Student: The target is a carbohydrate kinase PfkB domain-containing protein from Blastopirellula: MVDIAALREVISLVWRKRIAVAGDLTLRRSLQVSSEGLVAKEEDAVGGIGLVLRALQDLTVDLRVAVTVVGDDGVWFDLKDHFAELTFATDYLQIDKRWTTPVDYQIREGQEVRQWRMRHEGPLNESLSLPLQMQLRAACRQHDGLVLVDRSWGEEAGIIDEEIRRVARSIAEQEARKRLIVWSDAALGRYARWWRYLPPGELADQLAVGGFEGIAAAATEHRETYFLQTGDGLIVAAPGQPAELVTAPIAADFSPDSVLAAIAAAGISGADSRAAGQIGAAAASLAAPVTTGAIAKVIERI

The starting design is a minibinder of 77 residues: MVKEFKVQPGKDVDGNIVAYVVTLDEDDNVTFNDVKIGKKLARRIAKAVKDDDEDELLEIYDELIDEGKLDESLRVA

Structure prediction before any mutation:
Amino acid sequence: MVDIAALREVISLVWRKRIAVAGDLTLRRSLQVSSEGLVAKEEDAVGGIGLVLRALQDLTVDLRVAVTVVGDDGVWFDLKDHFAELTFATDYLQIDKRWTTPVDYQIREGQEVRQWRMRHEGPLNESLSLPLQMQLRAACRQHDGLVLVDRSWGEEAGIIDEEIRRVARSIAEQEARKRLIVWSDAALGRYARWWRYLPPGELADQLAVGGFEGIAAAATEHRETYFLQTGDGLIVAAPGQPAELVTAPIAADFSPDSVLAAIAAAGISGADSRAAGQIGAAAASLAAPVTTGAIAKVIERI
Amino acid sequence: MVKEFKVQPGKDVDGNIVAYVVTLDEDDNVTFNDVKIGKKLARRIAKAVKDDDEDELLEIYDELIDEGKLDESLRVA
């Protein structure tokens, strides 16, 4: 079943690929707060698609380009300090004062961790949405593949709205030879013809209810290829095919962004969904940073 | 001897700043290495990659070999 030589061939091509990544680029801000309400420590990092861009850089993908919208604000200024470590292109990055650069807060008080999300209030207006639509199409045409991160937390505000999801479906119809990979909180079926990674969470649980047969039926009904993260490995289901488990241990602190990046890099490098699932499962068995070399070593042990 | 290489900055599992190095040798074997580096060199690599500055990337690559951080056999042919 496993063709190790085919997996090695895919892995050896990753460094040649040019990949566009679309979605919210966020500042991740971690605060350590004392019981007296004092902020004892503050740490900033890239978040959102910044994590996928880093994961693709760790895999040594040739070129990465961000497709996104940020505010012309202090958060954006702070976020730029973290670009010294990241080597992505900004040809499709809009900076606009009518938008607000999103912040992902993690607030730690002792053992307790809370998450807050600061987002622009209101929809992405047409003057920002239309260029974003054009940039998505151009980025897909000019690169080997496209990764989309649509993390709306139940339709919360962000740059990926239903109009952008419609454009994503249109891109899949027009660019049939391109591999397109998404991580989305949107309802199943919103990304026909895309590969879709589902890390642990409510949507993954919803998909899993019907077991392997239900997962396969959903893939066929929605015309989405699923990569469903479980505790036992990665379930892969392409339309018209049975669902299959790629068995692998999961690292305790595995990175969903690294798994998404590995699936994307593999698919863009020519892997079919099963082979990409094996590479993704290998990535899930590793702590970040997940490198192509580390994945290759995991594959050799199969 | 190496026909082609790529260099990217990154971090290893222990948090050390590294250069990820991919090489293609004359027999078409692809090899992945990571090399511990300093913060200043990491930023220099990042700038060179962003600017697509092939001459600067080759200079950095040769420096890594000259400093013994990459094997001499990895020199570009």

Where do they meet?

Tutor: Every structure and effect here comes from computational prediction, with no experiment to confirm it. The binder's strands gather Glu4, Lys6, Val22 and Leu24 around the target's Trp15, with salt bridges to target Arg16 and Asp62. Binder Gln8 and Pro9 meet target Gln57 and Thr87, while binder Tyr20 and Phe32 reach target Thr291 and Thr292. The binder's first helix rests against a target loop at Ala84 and Thr87.

Student: With that design as the baseline, what do L24I and V30N do together? Binder Leu24, in the second strand, touches target Trp15, and Val30, in the third, touches target Ser12.

Tutor: The mutant ranks far worse and has no reliable placement on the target. Branching nearer the backbone at 24 may spoil the fit, or asparagine may suit the strand less than valine, but the two effects cannot be separated.

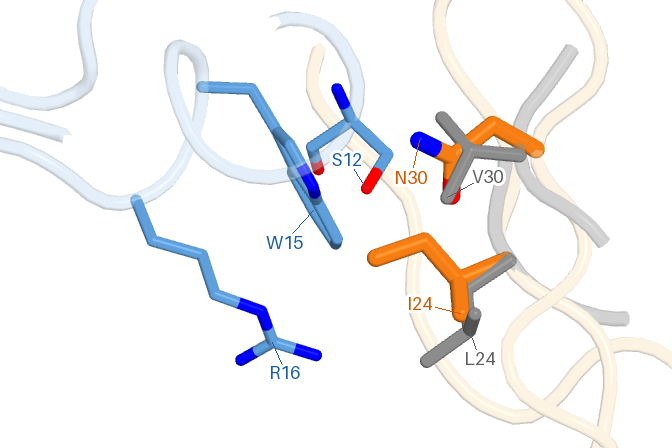
L24I and V30N are overlaid on the baseline pose near target Ser12, Trp15 and Arg16, with old side chains gray, new ones orange and target residues blue. These views use one predicted model apiece and draw its polar contacts as dashes; the description keeps to bonds found in a majority of the models.

Student: What about V13Y? Val13 sits in a binder loop and only grazes target Ala288 and Pro289.

Tutor: The predicted effect is strongly negative. Tyrosine reaches target Ala287, but binder Gln8 loses its packing with target Gln57, and both Gln8 and Pro9 lose contacts with target Thr87. Accommodating the large ring may shift the first strand.

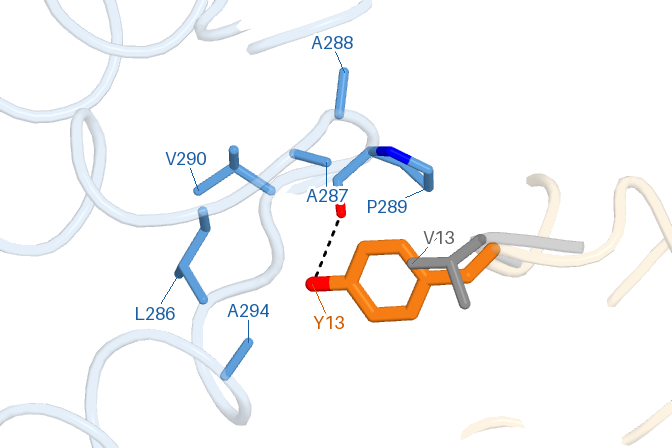
V13Y is shown beside target Ala287, Ala288 and Pro289.

Student: Pro9, in the binder's first strand, lies against target Thr87 and makes a backbone hydrogen bond to target Gln57. How does P9R fare?

Tutor: It scores far below the baseline, and its position on the target becomes uncertain. Proline's compact, rigid ring may hold a local shape that a long, flexible arginine cannot.

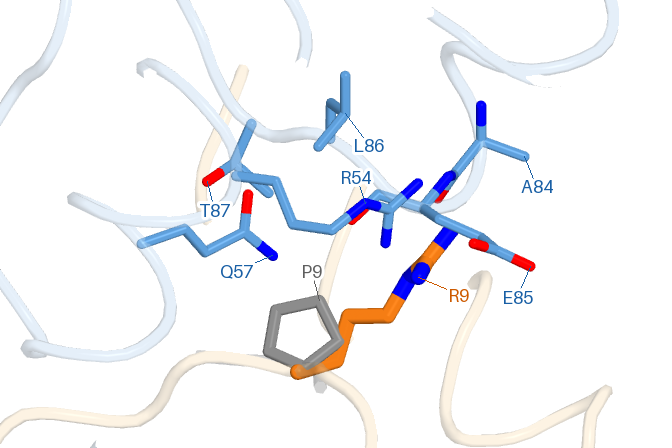
P9R is superimposed on the baseline pose near target Arg54, Gln57 and Thr87.

Student: And K6R with Q8R, in the same strand? Lys6 touches target Trp15 and pairs with Asp62. Gln8 contacts target Gln57 and Thr60 and hydrogen bonds to Arg64 and Thr87.

Tutor: The modelled interface deteriorates sharply, leaving no dependable arrangement to inspect. Extra positive charge near target Arg64 could be unfavorable, as could the bulk of either arginine.

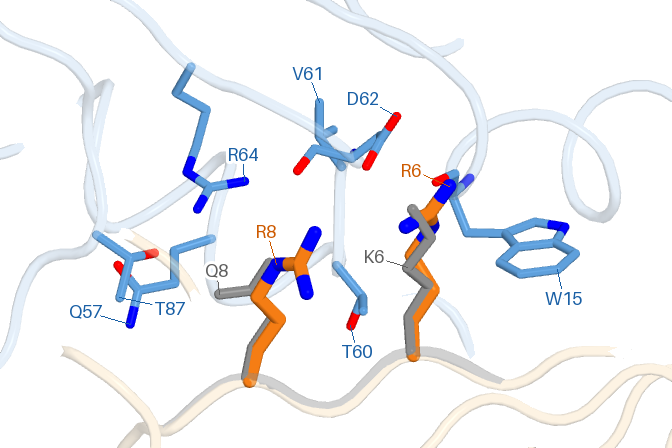
K6R and Q8R are laid over the baseline pose by target Trp15, Asp62 and Arg64.

Student: What happens with E4K and K50F? Glu4, in the binder's first strand, touches target Trp15 and forms a salt bridge with Arg16. Lys50, in its first helix, just brushes target Phe88.

Tutor: The pair is predicted to be very harmful, and no clear binding mode emerges. Reversing the charge beside target Arg16 plausibly turns attraction into repulsion, though K50F may contribute.

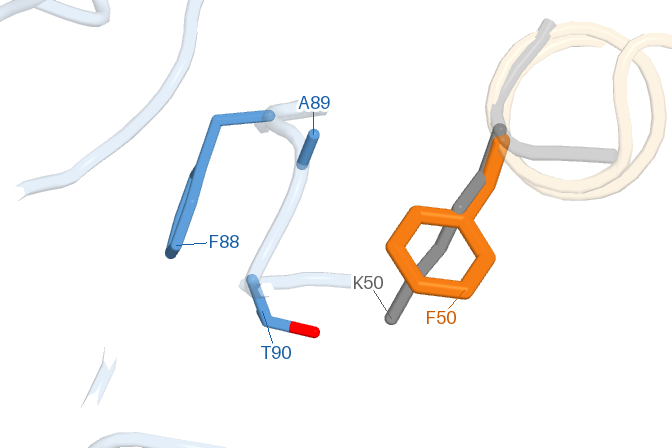
K50F appears with target Phe88, Ala89 and Thr90.

Student: How does L24K do alone, replacing the leucine against target Trp15?

Tutor: It ranks far worse. Lysine still touches Trp15 but brings its positive charge close to target Arg16, which probably repels it. Binder Gln8 and Pro9 also lose contacts, including those with target Thr87.

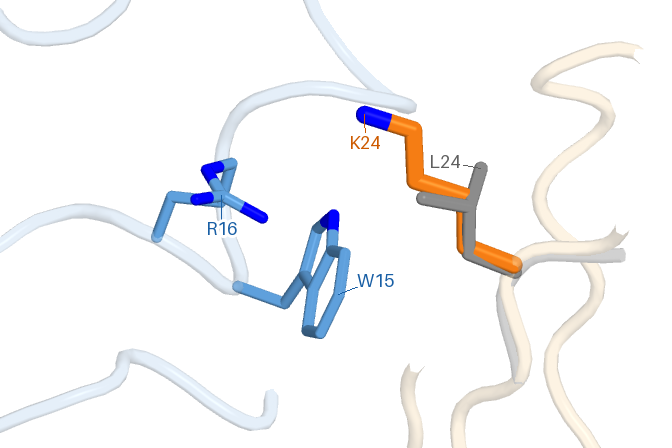
L24K is shown next to target Trp15 and Arg16.

Student: Suppose K6L comes with D12Y. Lys6 contacts target Trp15 and Asp62, while Asp12, also in the binder's first strand, scarcely reaches target Pro289.

Tutor: That mutant scores well below the baseline, with no trustworthy placement. Leucine cannot form the salt bridge, and tyrosine adds bulk at the edge of the site. Either might be responsible.

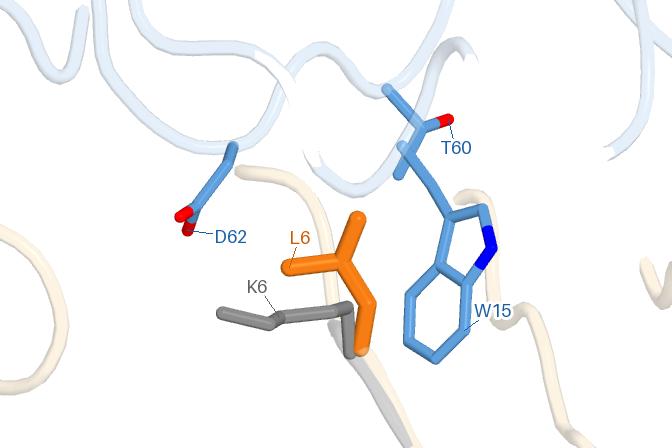
K6L is overlaid on the baseline pose beside target Trp15, Thr60 and Asp62.

Student: What of K6N with V30H, changing that same lysine and the valine against target Ser12?

Tutor: The predicted effect is strongly negative, and the docking is too uncertain to give contacts. Asparagine removes a charge, while histidine puts a polar ring where a small nonpolar group was. This pair cannot tell us which matters.

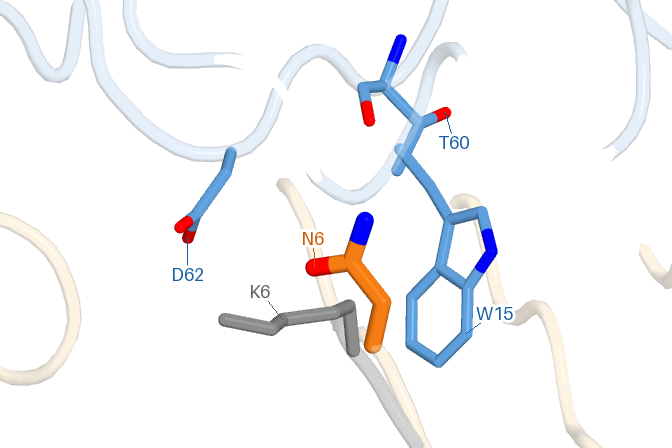
K6N is superimposed on the baseline pose near target Trp15, Thr60 and Asp62.

Student: E4H changes only the glutamate that meets target Trp15 and Arg16. What follows?

Tutor: The mutant ranks far worse and finds no convincing position on the target. Histidine cannot supply a negative partner for Arg16, so this single substitution suggests that the salt bridge matters.

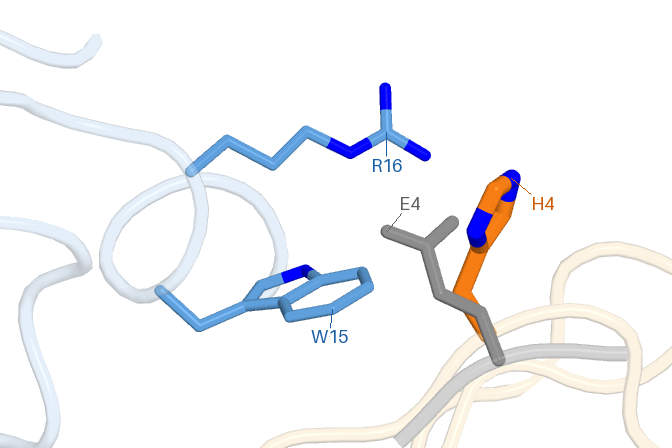
E4H appears beside target Trp15 and Arg16.

Student: And L24M, at the leucine resting on target Trp15?

Tutor: It scores below the baseline. Methionine keeps the Trp15 contact, while binder Gln8 loses its packing with target Gln57. The local contacts do not explain the drop, though leucine's shape may fit better than a more flexible chain.

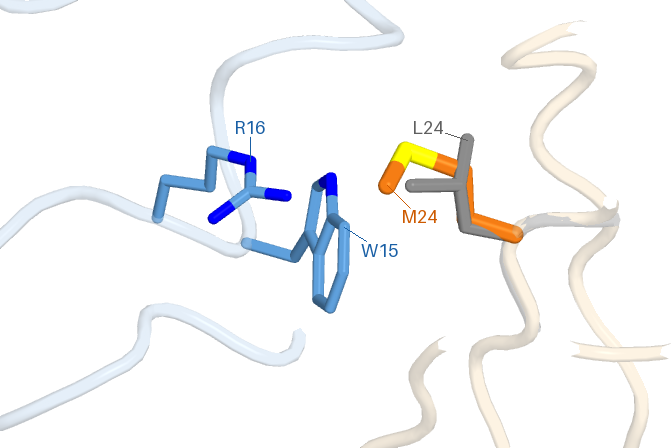
L24M is drawn with target Trp15 and Arg16.

Student: What about E4K with V49A? Glu4 pairs with target Arg16, and Val49, in the binder's first helix, leans on target Thr87.

Tutor: The modelled interface deteriorates greatly, and the binder cannot be placed reliably. Charge reversal is again a suspect, although shrinking the valine could also cost packing.

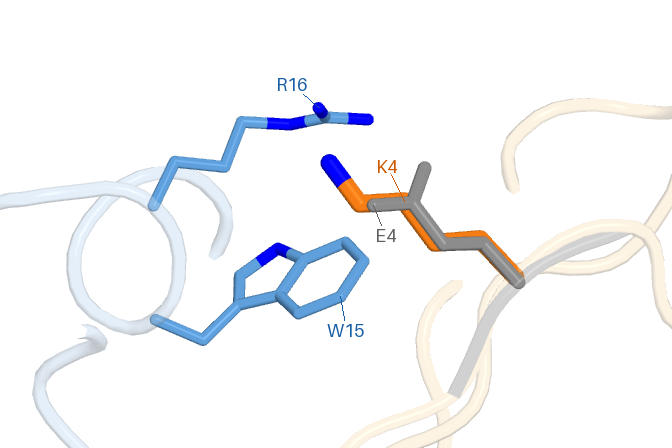
E4K is laid over the baseline pose near target Trp15 and Arg16.

Student: How does E4D compare, given that glutamate's contacts with target Trp15 and Arg16?

Tutor: It ranks worse, though less severely than the other mutants at this position. Aspartate keeps both the packing and the salt bridge, but binder Gln8 loses its hydrogen bond to target Thr87. Negative charge seems useful here, and glutamate's extra reach may let the strand sit more comfortably.

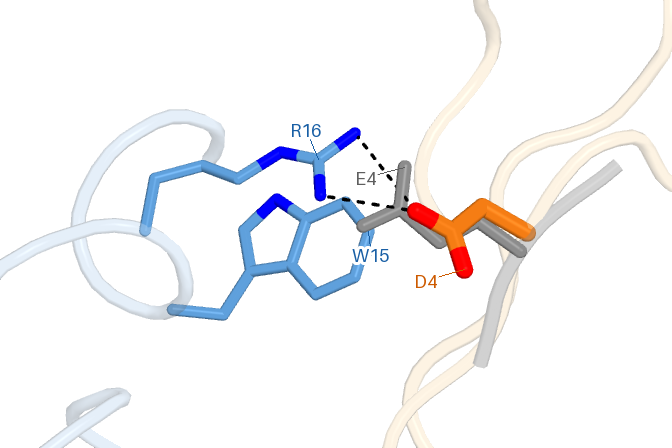
E4D is shown alongside target Trp15 and Arg16.

Student: What does Q8W do? Binder Gln8 lies against target Gln57 and Thr60, with hydrogen bonds to Arg64 and Thr87.

Tutor: It is predicted to be helpful, and this mutant becomes the baseline. Tryptophan gives up those hydrogen bonds and covers target Gln57, Thr60 and Asp62. Binder Tyr20 gains contact with target Thr60, and binder Ala42 with target Glu85, while binder Pro9 and Phe32 lose target Thr87 and Gly293, respectively. Nonpolar packing here appears to be worth more than glutamine's hydrogen bonds.

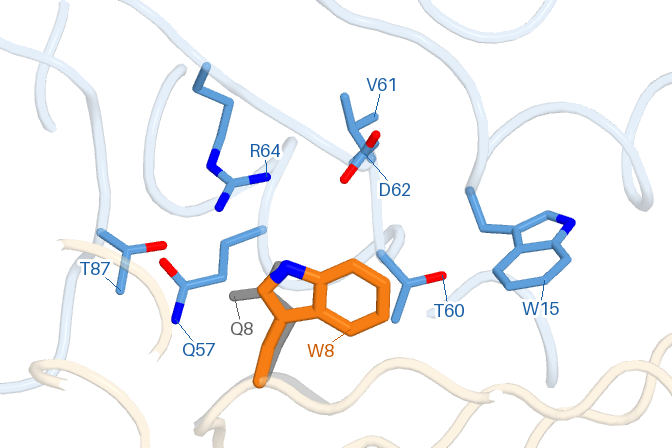
Q8W is shown among target Gln57, Thr60, Asp62, Arg64 and Thr87.

Student: From there, what about W8L with K50R? Trp8 has the contacts you describe, and binder Lys50 now touches target Thr87 and hydrogen bonds to the backbone of target Phe83.

Tutor: The modelled interface improves, so both substitutions enter the baseline. Leu8 keeps target Gln57 and Thr60 but lets go of Asp62, and Arg50 makes the same contacts as lysine. A smaller nonpolar residue may be enough at 8, but the contacts do not explain the gain, and neither substitution can be credited alone.

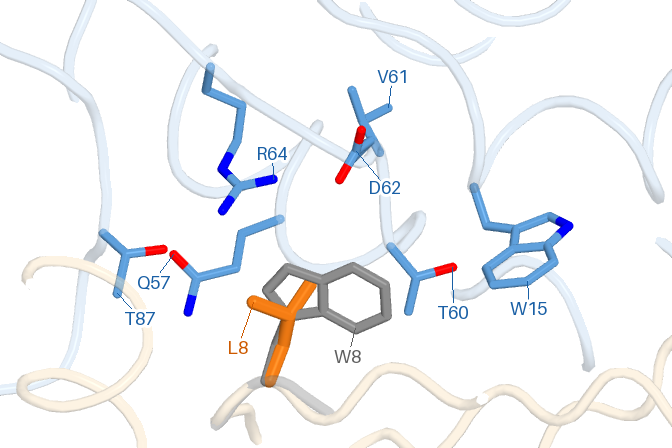
W8L appears with target Gln57, Thr60 and Asp62.

Student: How do P9H and V49N fare? Binder Pro9 now rests on target Glu85, keeping its backbone bond to Gln57, and binder Val49 touches target Thr87.

Tutor: They score far below the baseline. His9 makes backbone hydrogen bonds to target Arg54 and Gln57, and bonds to the backbone of target Glu85. However, Asn49 hardly reaches target Thr87, binder Arg50 loses its packing there, and binder Tyr20 trades target Thr60 for Gln57. Lost packing or lost proline rigidity may outweigh the added hydrogen bonds.

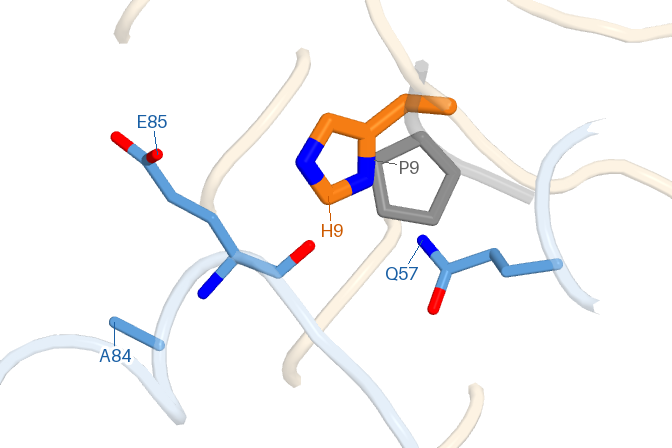
P9H is drawn beside target Gln57, Ala84 and Glu85.

Student: And F5Y with K6N? In the binder's first strand, Phe5 only skims target Trp15, while Lys6 lies against Trp15 and forms the salt bridge with target Asp62.

Tutor: The pair is predicted to be harmless, ranking about level, so the baseline stays. Tyr5 remains peripheral, and Asn6 keeps Trp15 but loses Asp62. Binder Arg43 gains a salt bridge with target Glu85, which may compensate, while binder Phe32 loses target Ile11. The lysine thus looks replaceable in this setting. That casts some suspicion on V30H in the earlier K6N mutant, although the baselines differ.

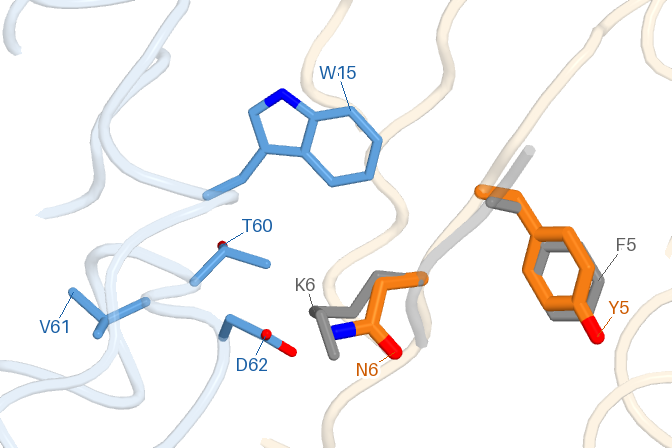
F5Y and K6N are shown near target Trp15, Thr60 and Asp62.

Student: Which design ranks best overall?

Tutor: The one carrying Q8L and K50R relative to the start, which it outranks with a confidently predicted interface: MVKEFKVLPGKDVDGNIVAYVVTLDEDDNVTFNDVKIGKKLARRIAKAVRDDDEDELLEIYDELIDEGKLDESLRVA

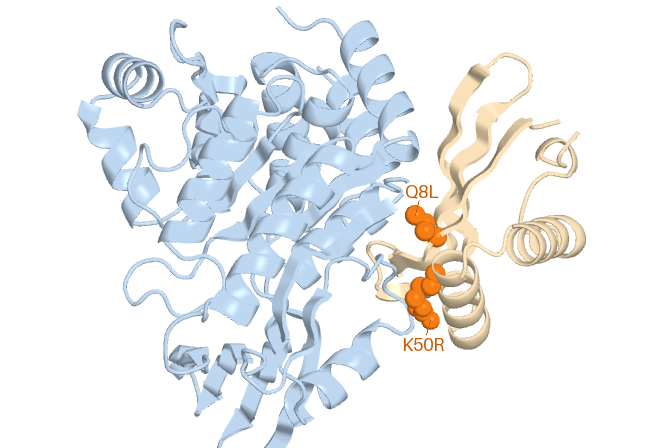
The whole final complex shows the target in pale blue and the binder in pale orange, with side chains that differ from the start as orange spheres.

Student: So what does this target want from a binder?

Tutor: The predictions favor a strand face that surrounds target Trp15 with binder Glu4, Lys6, Val22, Leu24 and Val30. Position 4 does best with glutamate, negative and long enough to meet target Arg16 comfortably. Position 24 prefers leucine to methionine or lysine, whereas position 6 can accept asparagine in at least one setting.

Against target Gln57 and Thr60, they favor a nonpolar residue at binder position 8, followed by proline. In the best design, binder Val49 and Arg50 cover target Thr87, with the arginine also bonding to the backbone of target Phe83. Binder Tyr20 meets target Asp58 and Thr291, and binder Phe32 meets target Ile11 and Thr292, though no mutant tests either aromatic.

The predictions argue against positive charge near target Arg16, a bulky ring at binder position 13, and exchanging Pro9 and Val49 for polar residues, even when new hydrogen bonds appear.